# Designing an antibody Fv against a carboxymuconolactone decarboxylase-like protein

The target is a carboxymuconolactone decarboxylase-like domain-containing protein from Actinomycetota.

Target sequence: MDSERRERGLRVLGEVYAADLGITGDKDPYQEITVDHLFADVWTRPGLSIAERRMLVIGVVAALGRADLAELQFSSALARNELTPEQVDEIVVHLTHYVGWPQGSAINDAAQRAIAGHRGDG

Starting Fv, with each chain numbered sequentially: VH: QVQLQESGPGLVKPSETLSLTCAVSGHVLSILDVLGWIRQPPGRGLEWIGSILGLINTNTNPSLKSRATISVDTSKNQFSLKLNSVTAADTAVYYCARGRLVLQGLNYWGQGTLVTVSS VL: DIQLTQSPSFLSASVGDRVTIICRASQGIDNYLAWYQQKPGKAPKLLIYAASNLRSGVPSRFSGSGSGTEFTLTISSLQPEDFATYYCQQGKKLPLTFGQGTKVEIK

Folding the sequences together gives this model.
Amino acid sequence: MDSERRERGLRVLGEVYAADLGITGDKDPYQEITVDHLFADVWTRPGLSIAERRMLVIGVVAALGRADLAELQFSSALARNELTPEQVDEIVVHLTHYVGWPQGSAINDAAQRAIAGHRGDG
Amino acid sequence: QVQLQESGPGLVKPSETLSLTCAVSGHVLSILDVLGWIRQPPGRGLEWIGSILGLINTNTNPSLKSRATISVDTSKNQFSLKLNSVTAADTAVYYCARGRLVLQGLNYWGQGTLVTVSS
Amino acid sequence: DIQLTQSPSFLSASVGDRVTIICRASQGIDNYLAWYQQKPGKAPKLLIYAASNLRSGVPSRFSGSGSGTEFTLTISSLQPEDFATYYCQQGKKLPLTFGQGTKVEIK
């Protein structure tokens, strides 16, 4: 294990989510690859910014119907000033027309919780 | 509104285990919660005991040398603290607290419960 | 672990004074800093999150600033209800750590 790679992965993970998620890279092989490869080497590639990569992830979790993961992504984007509350609303409007209204409704609820949390209301 | 309430014995004998539970109402525990235990010895500052992040990622203060165990029971919407092998130095007001993972702070606190470690 | 050191540890001030409390971190924590107010016999109350964001319901005389390693809590015009102990707390890296506190008392 390359300790410099581990340290980089943990740093980038914290930057991407604007939070410490309590992930160490030691729990199991999946977590190890997540930290040492996904965050250390993929999220760090210069071709797309963190914000651009996040938009891709939001689309994916919306399509999967994972409102909890969408709320996390919106919350991190708001905290990093990648998105304004208005832009979060626009993302929901746009994605609803691709993922369907039942999933769009769940993603909208997640978005409103993230906006409320960002304002200190949640 | 979100409310947190500590419960457990206020008096614990030395060498025994301190056990506290925090009941959460007005909010369903989720992966976005930081669920923490904080203590404050009389007349002293705040010390973080530990927290659960994402409902599964548990971390405790190294100063407690693995004596602290924190757990969550989502079916009861509660989380708990066990502190083993207590001494008089563990006498403190114990708070449970909740933060939103990205908020960068603990925005709801219980009222605190004094736990005295005495023979 | 990330250590937080508050300055001053104790402060005597009059109603109407401008009060400034500094929190210094042992390493960079970006804007992952919160400020709490604690009155005797009560739980801490979150005032400021993410270094500068005022929690809903907190009076506008409170403000926070700073990033990286140095942060400031300012009370623009001290009121009688503001006599309390103030703590900073970092959320960048576990374990969560608090400053040692700043007690603000009546001069």

All structures and outcomes here come from computed predictions of the interface, not from measurements.

1. What happens on mutating heavy Val34 to Ile and light Tyr32 to Phe? Predicted binding is about the same, so the starting design remains the baseline. Heavy position 34, in CDR-H1, makes no lasting target contact with either side chain. In CDR-L1, Phe rests against target Ala18 just as Tyr does, which suggests that this contact needs no hydroxyl.

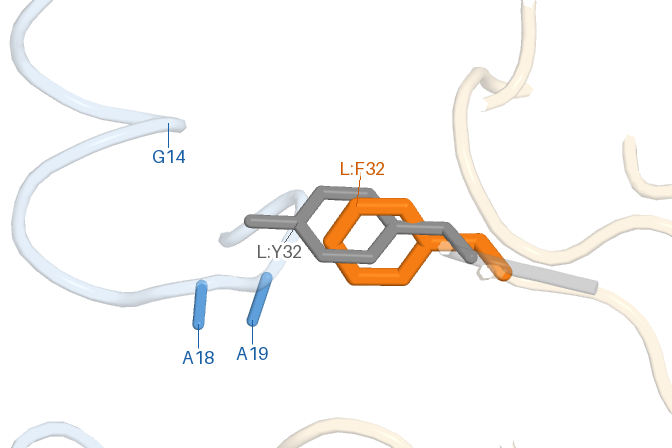
Light Tyr32 to Phe, with the old side chain in gray, the new one in orange, and target Gly14, Ala18 and Ala19 in blue. Dashes in these pictures mark polar contacts in a single prediction; some don't hold up in repeat predictions, and the text doesn't count them.

2. How does the design respond to heavy Gln104 to Asn with light Tyr49 to Phe? The pair is predicted to strengthen binding, and both mutations enter the baseline. In CDR-H3, the shorter Asn gives up a hydrogen bond to the backbone of target Ala18. In the light framework, Phe keeps the packing against target Gly120 but loses that against His118, along with hydrogen bonds to the backbone of His118, Arg119 and Gly120. These losses do not explain the gain, and neither mutation can be credited alone.

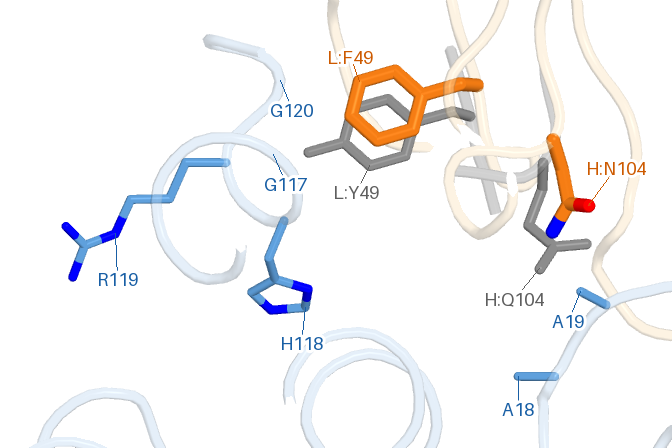
Light Tyr49 to Phe and heavy Gln104 to Asn, with target Ala18, Ala19 and Gly117 through Gly120.

3. What comes of heavy Asn59 to Tyr and heavy Val102 to Ile? The computed effect is neutral, and the baseline stays. In CDR-H2, Asn59 only grazes target Gly22, and Tyr finds no stable partner. Ile102, in CDR-H3, keeps the contact with target Ser75 and adds Ser76, while heavy Ile31 picks up target Leu69. The extra carbon seems to fit, though the added packing brings no evident benefit.

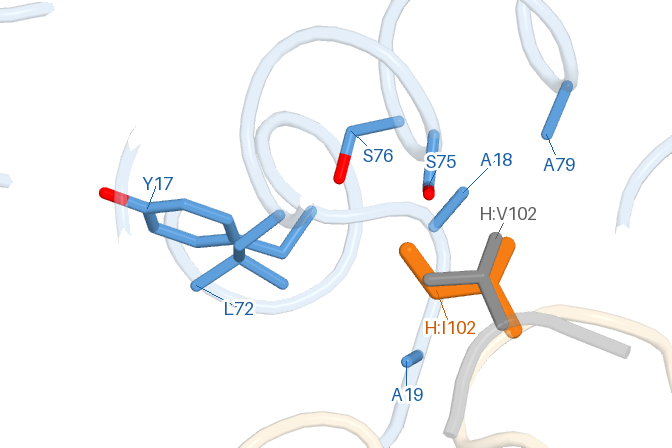
Heavy Val102 to Ile, among target residues including Leu72, Ser75, Ser76 and Ala79.

4. What does heavy Asn104 to Lys do? Predicted binding is weaker, so Asn is kept. Asn has no persistent target contact here, and Lys only brushes target Ala18. A possible reason is that Lys brings a long, charged side chain to the interface without finding a partner for the charge.

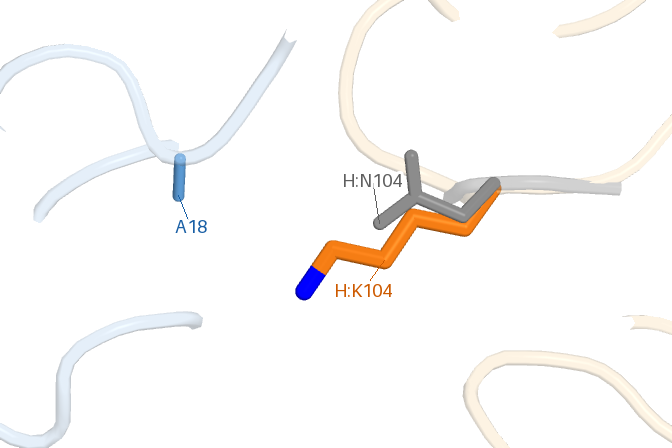
Heavy Asn104 to Lys, beside target Ala18.

5. How do heavy Leu53 to Val and heavy Leu101 to Gly fare together? This design is predicted to bind far more weakly and is set aside. In the baseline, both leucines, from CDR-H2 and CDR-H3 respectively, lie against target Leu21. The mutant cannot be placed reliably on the target, so its contacts are unknown. Shortening one side chain and removing the other plausibly strips the hydrophobic cover from Leu21.

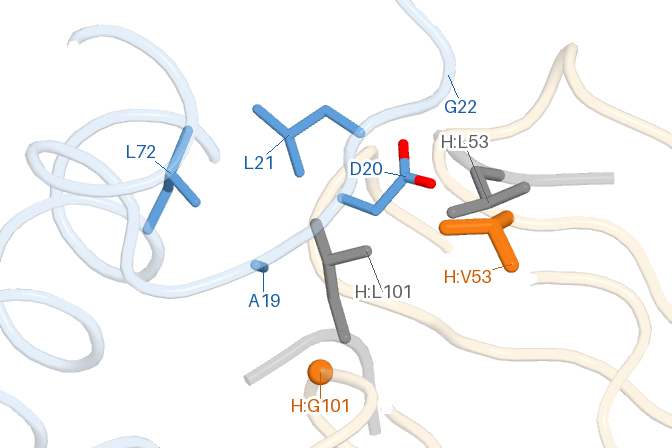
Heavy Leu53 to Val and heavy Leu101 to Gly, with target Ala19 through Gly22 and Leu72.

6. What follows from heavy Leu32 to Asn with heavy Val102 to Met? Predicted binding is essentially unchanged, and neither is kept. Asn32, in CDR-H1, preserves the packing against target Glu71 and Leu72 and adds hydrogen bonds to Glu71 and the backbone of Asp68 and Leu72. Met102 reaches target Ala18 and Ala79 as well as Ser75, and heavy Ile31 gains target Leu69. The new hydrogen bonds may merely repay the cost of taking a polar group out of water.

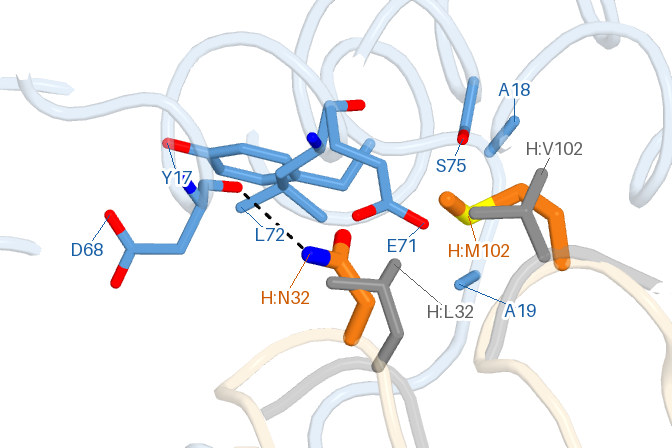
Heavy Val102 to Met and heavy Leu32 to Asn, with target residues including Ala18, Asp68, Glu71, Leu72 and Ser75.

7. What is the effect of heavy Arg98 to Tyr and light Asn53 to Tyr? The pair is computed to be strongly unfavorable, and the baseline holds. Arg98, in CDR-H3, donates a hydrogen bond to the backbone of target Gly122, while Asn53, in CDR-L2, skims target His118. No dependable arrangement emerges for the mutant. Losing a positive charge near the target's acidic C-terminal end could be responsible, but so could crowding by either new ring.

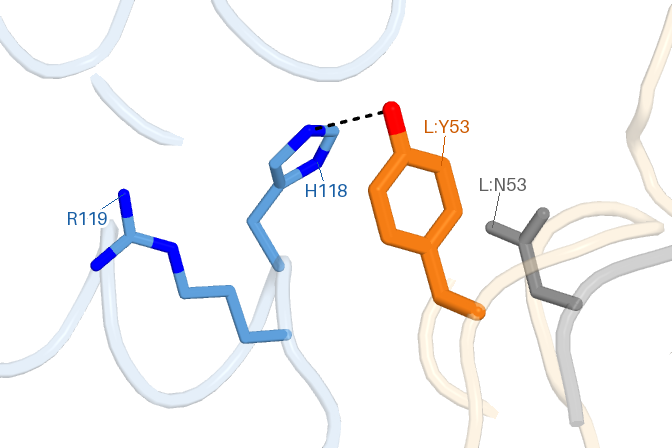
Light Asn53 to Tyr, near target His118 and Arg119.

8. How does heavy Val28 to Ser play out? It leaves predicted binding about where it is, and the baseline keeps Val. Neither side chain at this CDR-H1 position stays in touch with the target, which probably explains why trading a hydrophobic group for a polar one matters so little.

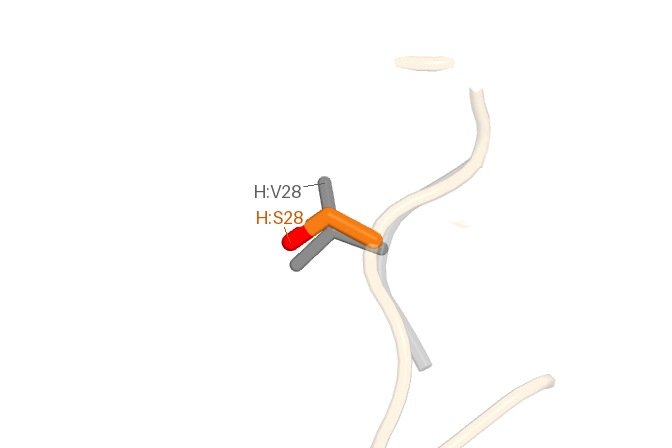
Heavy Val28 to Ser, with no target residue close enough to be drawn.

9. And what of heavy Val28 to Ser combined with heavy Gly105 to Arg? Predicted binding is much stronger, and both mutations join the baseline. Gly105, in CDR-H3, has no regular target partner, whereas Arg forms a hydrogen bond to the backbone of target Gly117. Elsewhere, heavy Ile31 gains packing against target Leu69, heavy Val102 against target Ser76, and heavy Leu103 forms a backbone-to-backbone hydrogen bond with target Ala18. Since Ser28 alone is neutral in round 8, Arg105 is the likely cause. Its positive charge should suit the exposed carbonyls near a helix end, and replacing a flexible Gly may also steady the loop.

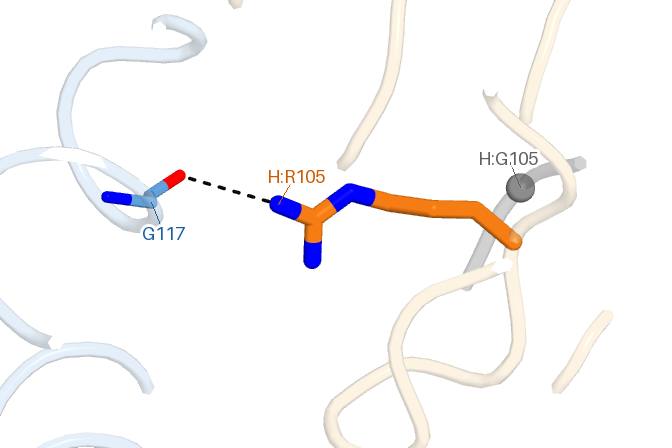
Heavy Gly105 to Arg, beside target Gly117.

10. What results from heavy Leu32 to Ala? The design is predicted to bind more tightly and becomes the baseline. Ala still meets target Glu71 but no longer reaches Leu72. Heavy Arg100 gains a salt bridge with target Asp121, and heavy Arg105 and Asn107 gain hydrogen bonds to the backbone of target Gly122 and Asp121, respectively. In exchange, heavy Arg100 loses its hydrogen bond to target Ser75, light Ser56 its bond to target Asp121, and light Phe49 its packing against target Gly120. The smaller side chain may let the Fv settle so that CDR-H3 holds the target's C-terminal end more closely.

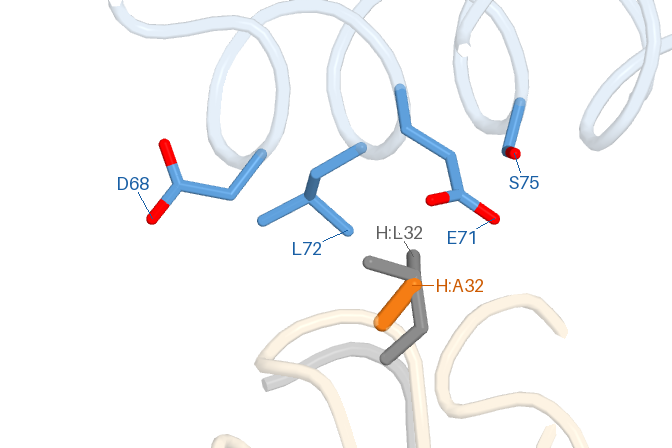
Heavy Leu32 to Ala, with target Asp68, Glu71, Leu72 and Ser75.

11. Where does heavy Ile31 to Val leave the design? Its predicted binding is about level with the baseline, which retains Ile. Both branched side chains at this CDR-H1 position sit against target Asp68 and Leu69, so the extra carbon appears dispensable. Light Phe49 regains target Gly120, while heavy Arg105 and Asn107 lose their hydrogen bonds to the backbone of target Gly122 and Asp121.

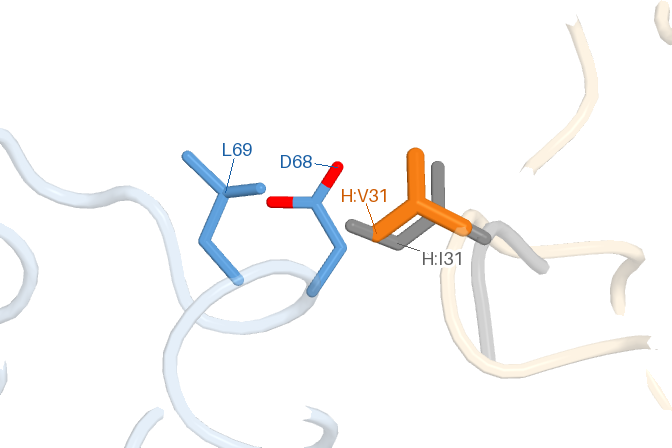
Heavy Ile31 to Val, beside target Asp68 and Leu69.

12. What happens with heavy Ala32 to Phe and heavy Arg105 to Asp? Together they are predicted to weaken binding greatly, and both are dropped. In the baseline, Ala32 touches target Glu71, and Arg105 bonds to the backbone of target Gly117 and Gly122. The mutant's placement is too uncertain to show new contacts. Phe may crowd the target helix, and Asp cannot donate the hydrogen bonds that Arg does, but this round does not separate the two effects.

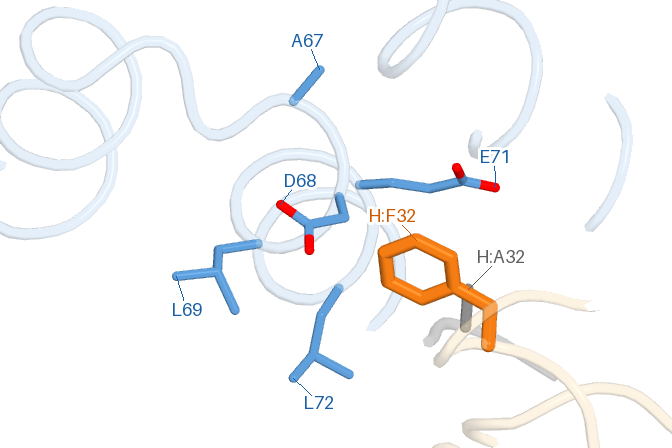
Heavy Ala32 to Phe, with target Ala67, Asp68, Leu69, Glu71 and Leu72.

13. How does heavy Leu53 to Val fare alongside light Leu54 to Lys? Predicted binding hardly moves, so the baseline stands. Heavy Leu53 now lies only loosely against target Asp20, Leu21 and Gly22, and Val packs against Leu21. Light position 54, in CDR-L2, just grazes target Arg119 either way. Heavy Leu101 gains target Ala19, and heavy Asn107 loses its bond to the backbone of target Asp121. The tolerance for Val53 points to heavy Leu101 to Gly as the likelier problem in round 5, although the baselines differ.

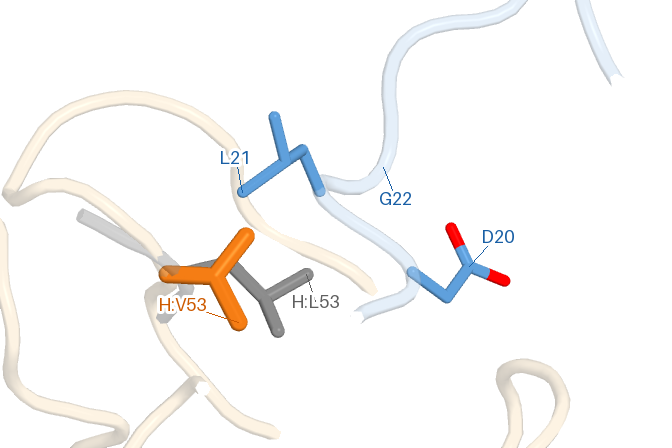
Heavy Leu53 to Val, with target Asp20, Leu21 and Gly22.

14. What does light Tyr32 to Phe do by itself? It is computed to be neutral, and Tyr stays. Either ring lies against target Ala18. As in round 1, the aromatic surface appears to supply the contact, with little help from the hydroxyl.

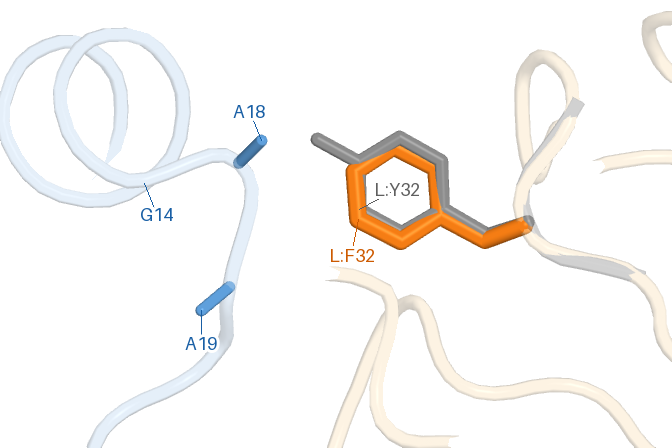
Light Tyr32 to Phe, near target Gly14, Ala18 and Ala19.

15. How does the design respond to heavy Val102 to Leu? Predicted binding is far weaker, so Val remains. Val nestles against target Ser75 and Ser76, whereas the Leu design has no trustworthy bound position. Size alone is an unlikely reason, since Ile and Met are tolerated in paired mutations on an earlier baseline. Leu branches farther from the backbone than Val or Ile and is less adaptable than Met, so its shape may fit poorly. The site may also have become less forgiving since those rounds.

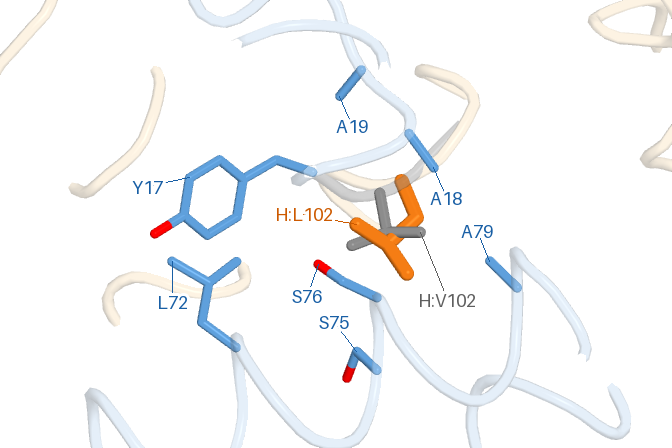
Heavy Val102 to Leu, among target residues including Ala18, Leu72, Ser75 and Ser76.

16. What comes of heavy Val102 to Asp with light Leu54 to Tyr? The combination is computed to be highly unfavorable and is not carried forward. Asp102 leaves target Ser75 and Ser76 and only brushes Ala18 and Ala19, while Tyr54 loses the faint contact with target Arg119. Heavy Arg100 loses its salt bridge to target Asp121, heavy Leu103 its packing against target Ala79, and heavy Arg105 its bond to target Gly122. New hydrogen bonds from heavy Ser30 to target Glu71 and heavy Arg98 to the backbone of target Gly122 do not compensate. A charge in a snug site is the likelier cause, though it is not tested alone.

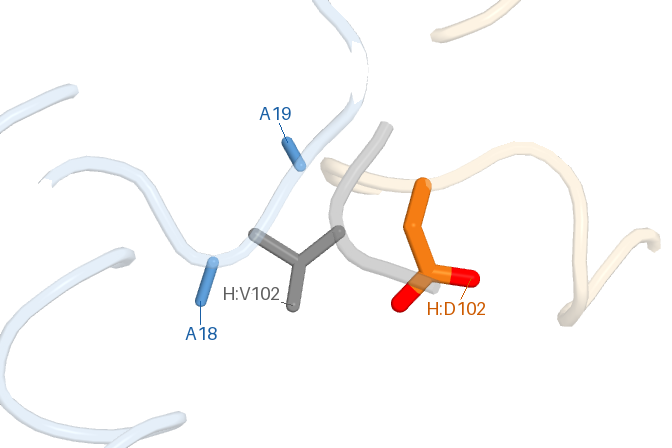
Heavy Val102 to Asp, with the old binder laid onto the new pose, near target Ala18 and Ala19.

17. What is the effect of heavy Asn104 to Tyr and light Phe49 to Thr? The design is predicted to bind much more weakly, and the baseline is unchanged. Heavy position 104 scarcely reaches target Asp20 either way, but Thr49 loses the ring's packing against target His118 and Gly122. The bonds that heavy Arg100, Arg105 and Asn107 gain in round 10 also disappear. Hydrogen bonds form instead from heavy Arg100 to target Ser75, and from heavy Arg98 and Tyr108 to the backbone of target Gly122 and Asp121. Removing the ring may leave the target's C-terminal end poorly supported, although Tyr104 could contribute too.

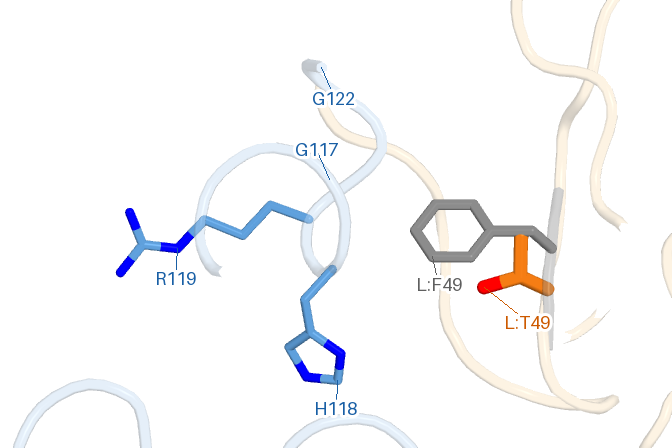
Light Phe49 to Thr, with target Gly117, His118, Arg119 and Gly122.

The best design overall is the baseline from round 10, predicted to bind far more tightly than the start. It carries heavy Val28 to Ser, Leu32 to Ala, Gln104 to Asn and Gly105 to Arg, plus light Tyr49 to Phe, and its interface is modelled with confidence.

Final sequence: VH: QVQLQESGPGLVKPSETLSLTCAVSGHSLSIADVLGWIRQPPGRGLEWIGSILGLINTNTNPSLKSRATISVDTSKNQFSLKLNSVTAADTAVYYCARGRLVLNRLNYWGQGTLVTVSS VL: DIQLTQSPSFLSASVGDRVTIICRASQGIDNYLAWYQQKPGKAPKLLIFAASNLRSGVPSRFSGSGSGTEFTLTISSLQPEDFATYYCQQGKKLPLTFGQGTKVEIK

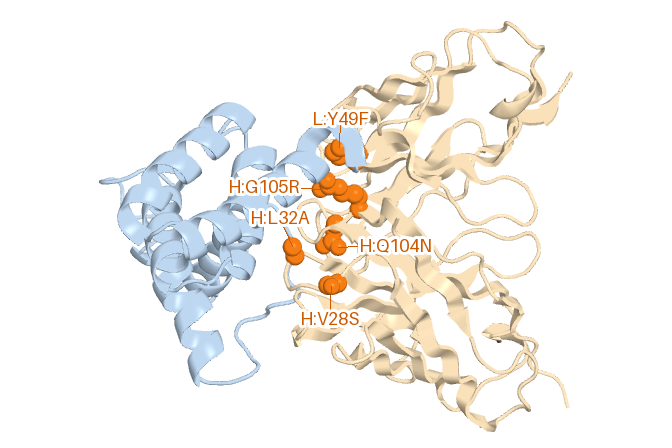
The whole final complex, with the target in pale blue, the binder in pale orange, and side chains that differ from the start as orange spheres.

The predictions favor a binder that holds three parts of this target. At the C-terminal stretch, target Gly117 through Gly122, they favor positive charge and hydrogen bond donors. Heavy Arg105 has the clearest support, while heavy Arg100 pairs with target Asp121. Heavy Asn107 and Tyr108 and light Arg55 and Ser56 add hydrogen bonds, and an aromatic ring at light position 49 supplies packing.

Along the target helix from Asp68 to Ala79, the predictions favor compact, nonpolar side chains: Ile or Val at heavy position 31, Ala at 32 and Val at 102, with heavy Leu103 against target Ala79. Around target Ala18 through Gly22, they favor keeping heavy Leu101 against target Leu21 and either Tyr or Phe at light position 32. Heavy Asn57 and the backbones of heavy Leu103 and light Leu94 provide the hydrogen bonds there.

The predictions disfavor Leu at heavy position 102 and Lys at 104. With less certainty, because each comes paired with another mutation, they also argue against Asp at heavy 102 or 105, Phe at heavy 32, Gly at heavy 101, Thr at light 49, and Tyr at heavy 98, heavy 104 or light 53. Extra contacts at a mutated residue do not guarantee stronger predicted binding, and a smaller side chain can do more when the rest of the interface settles around it.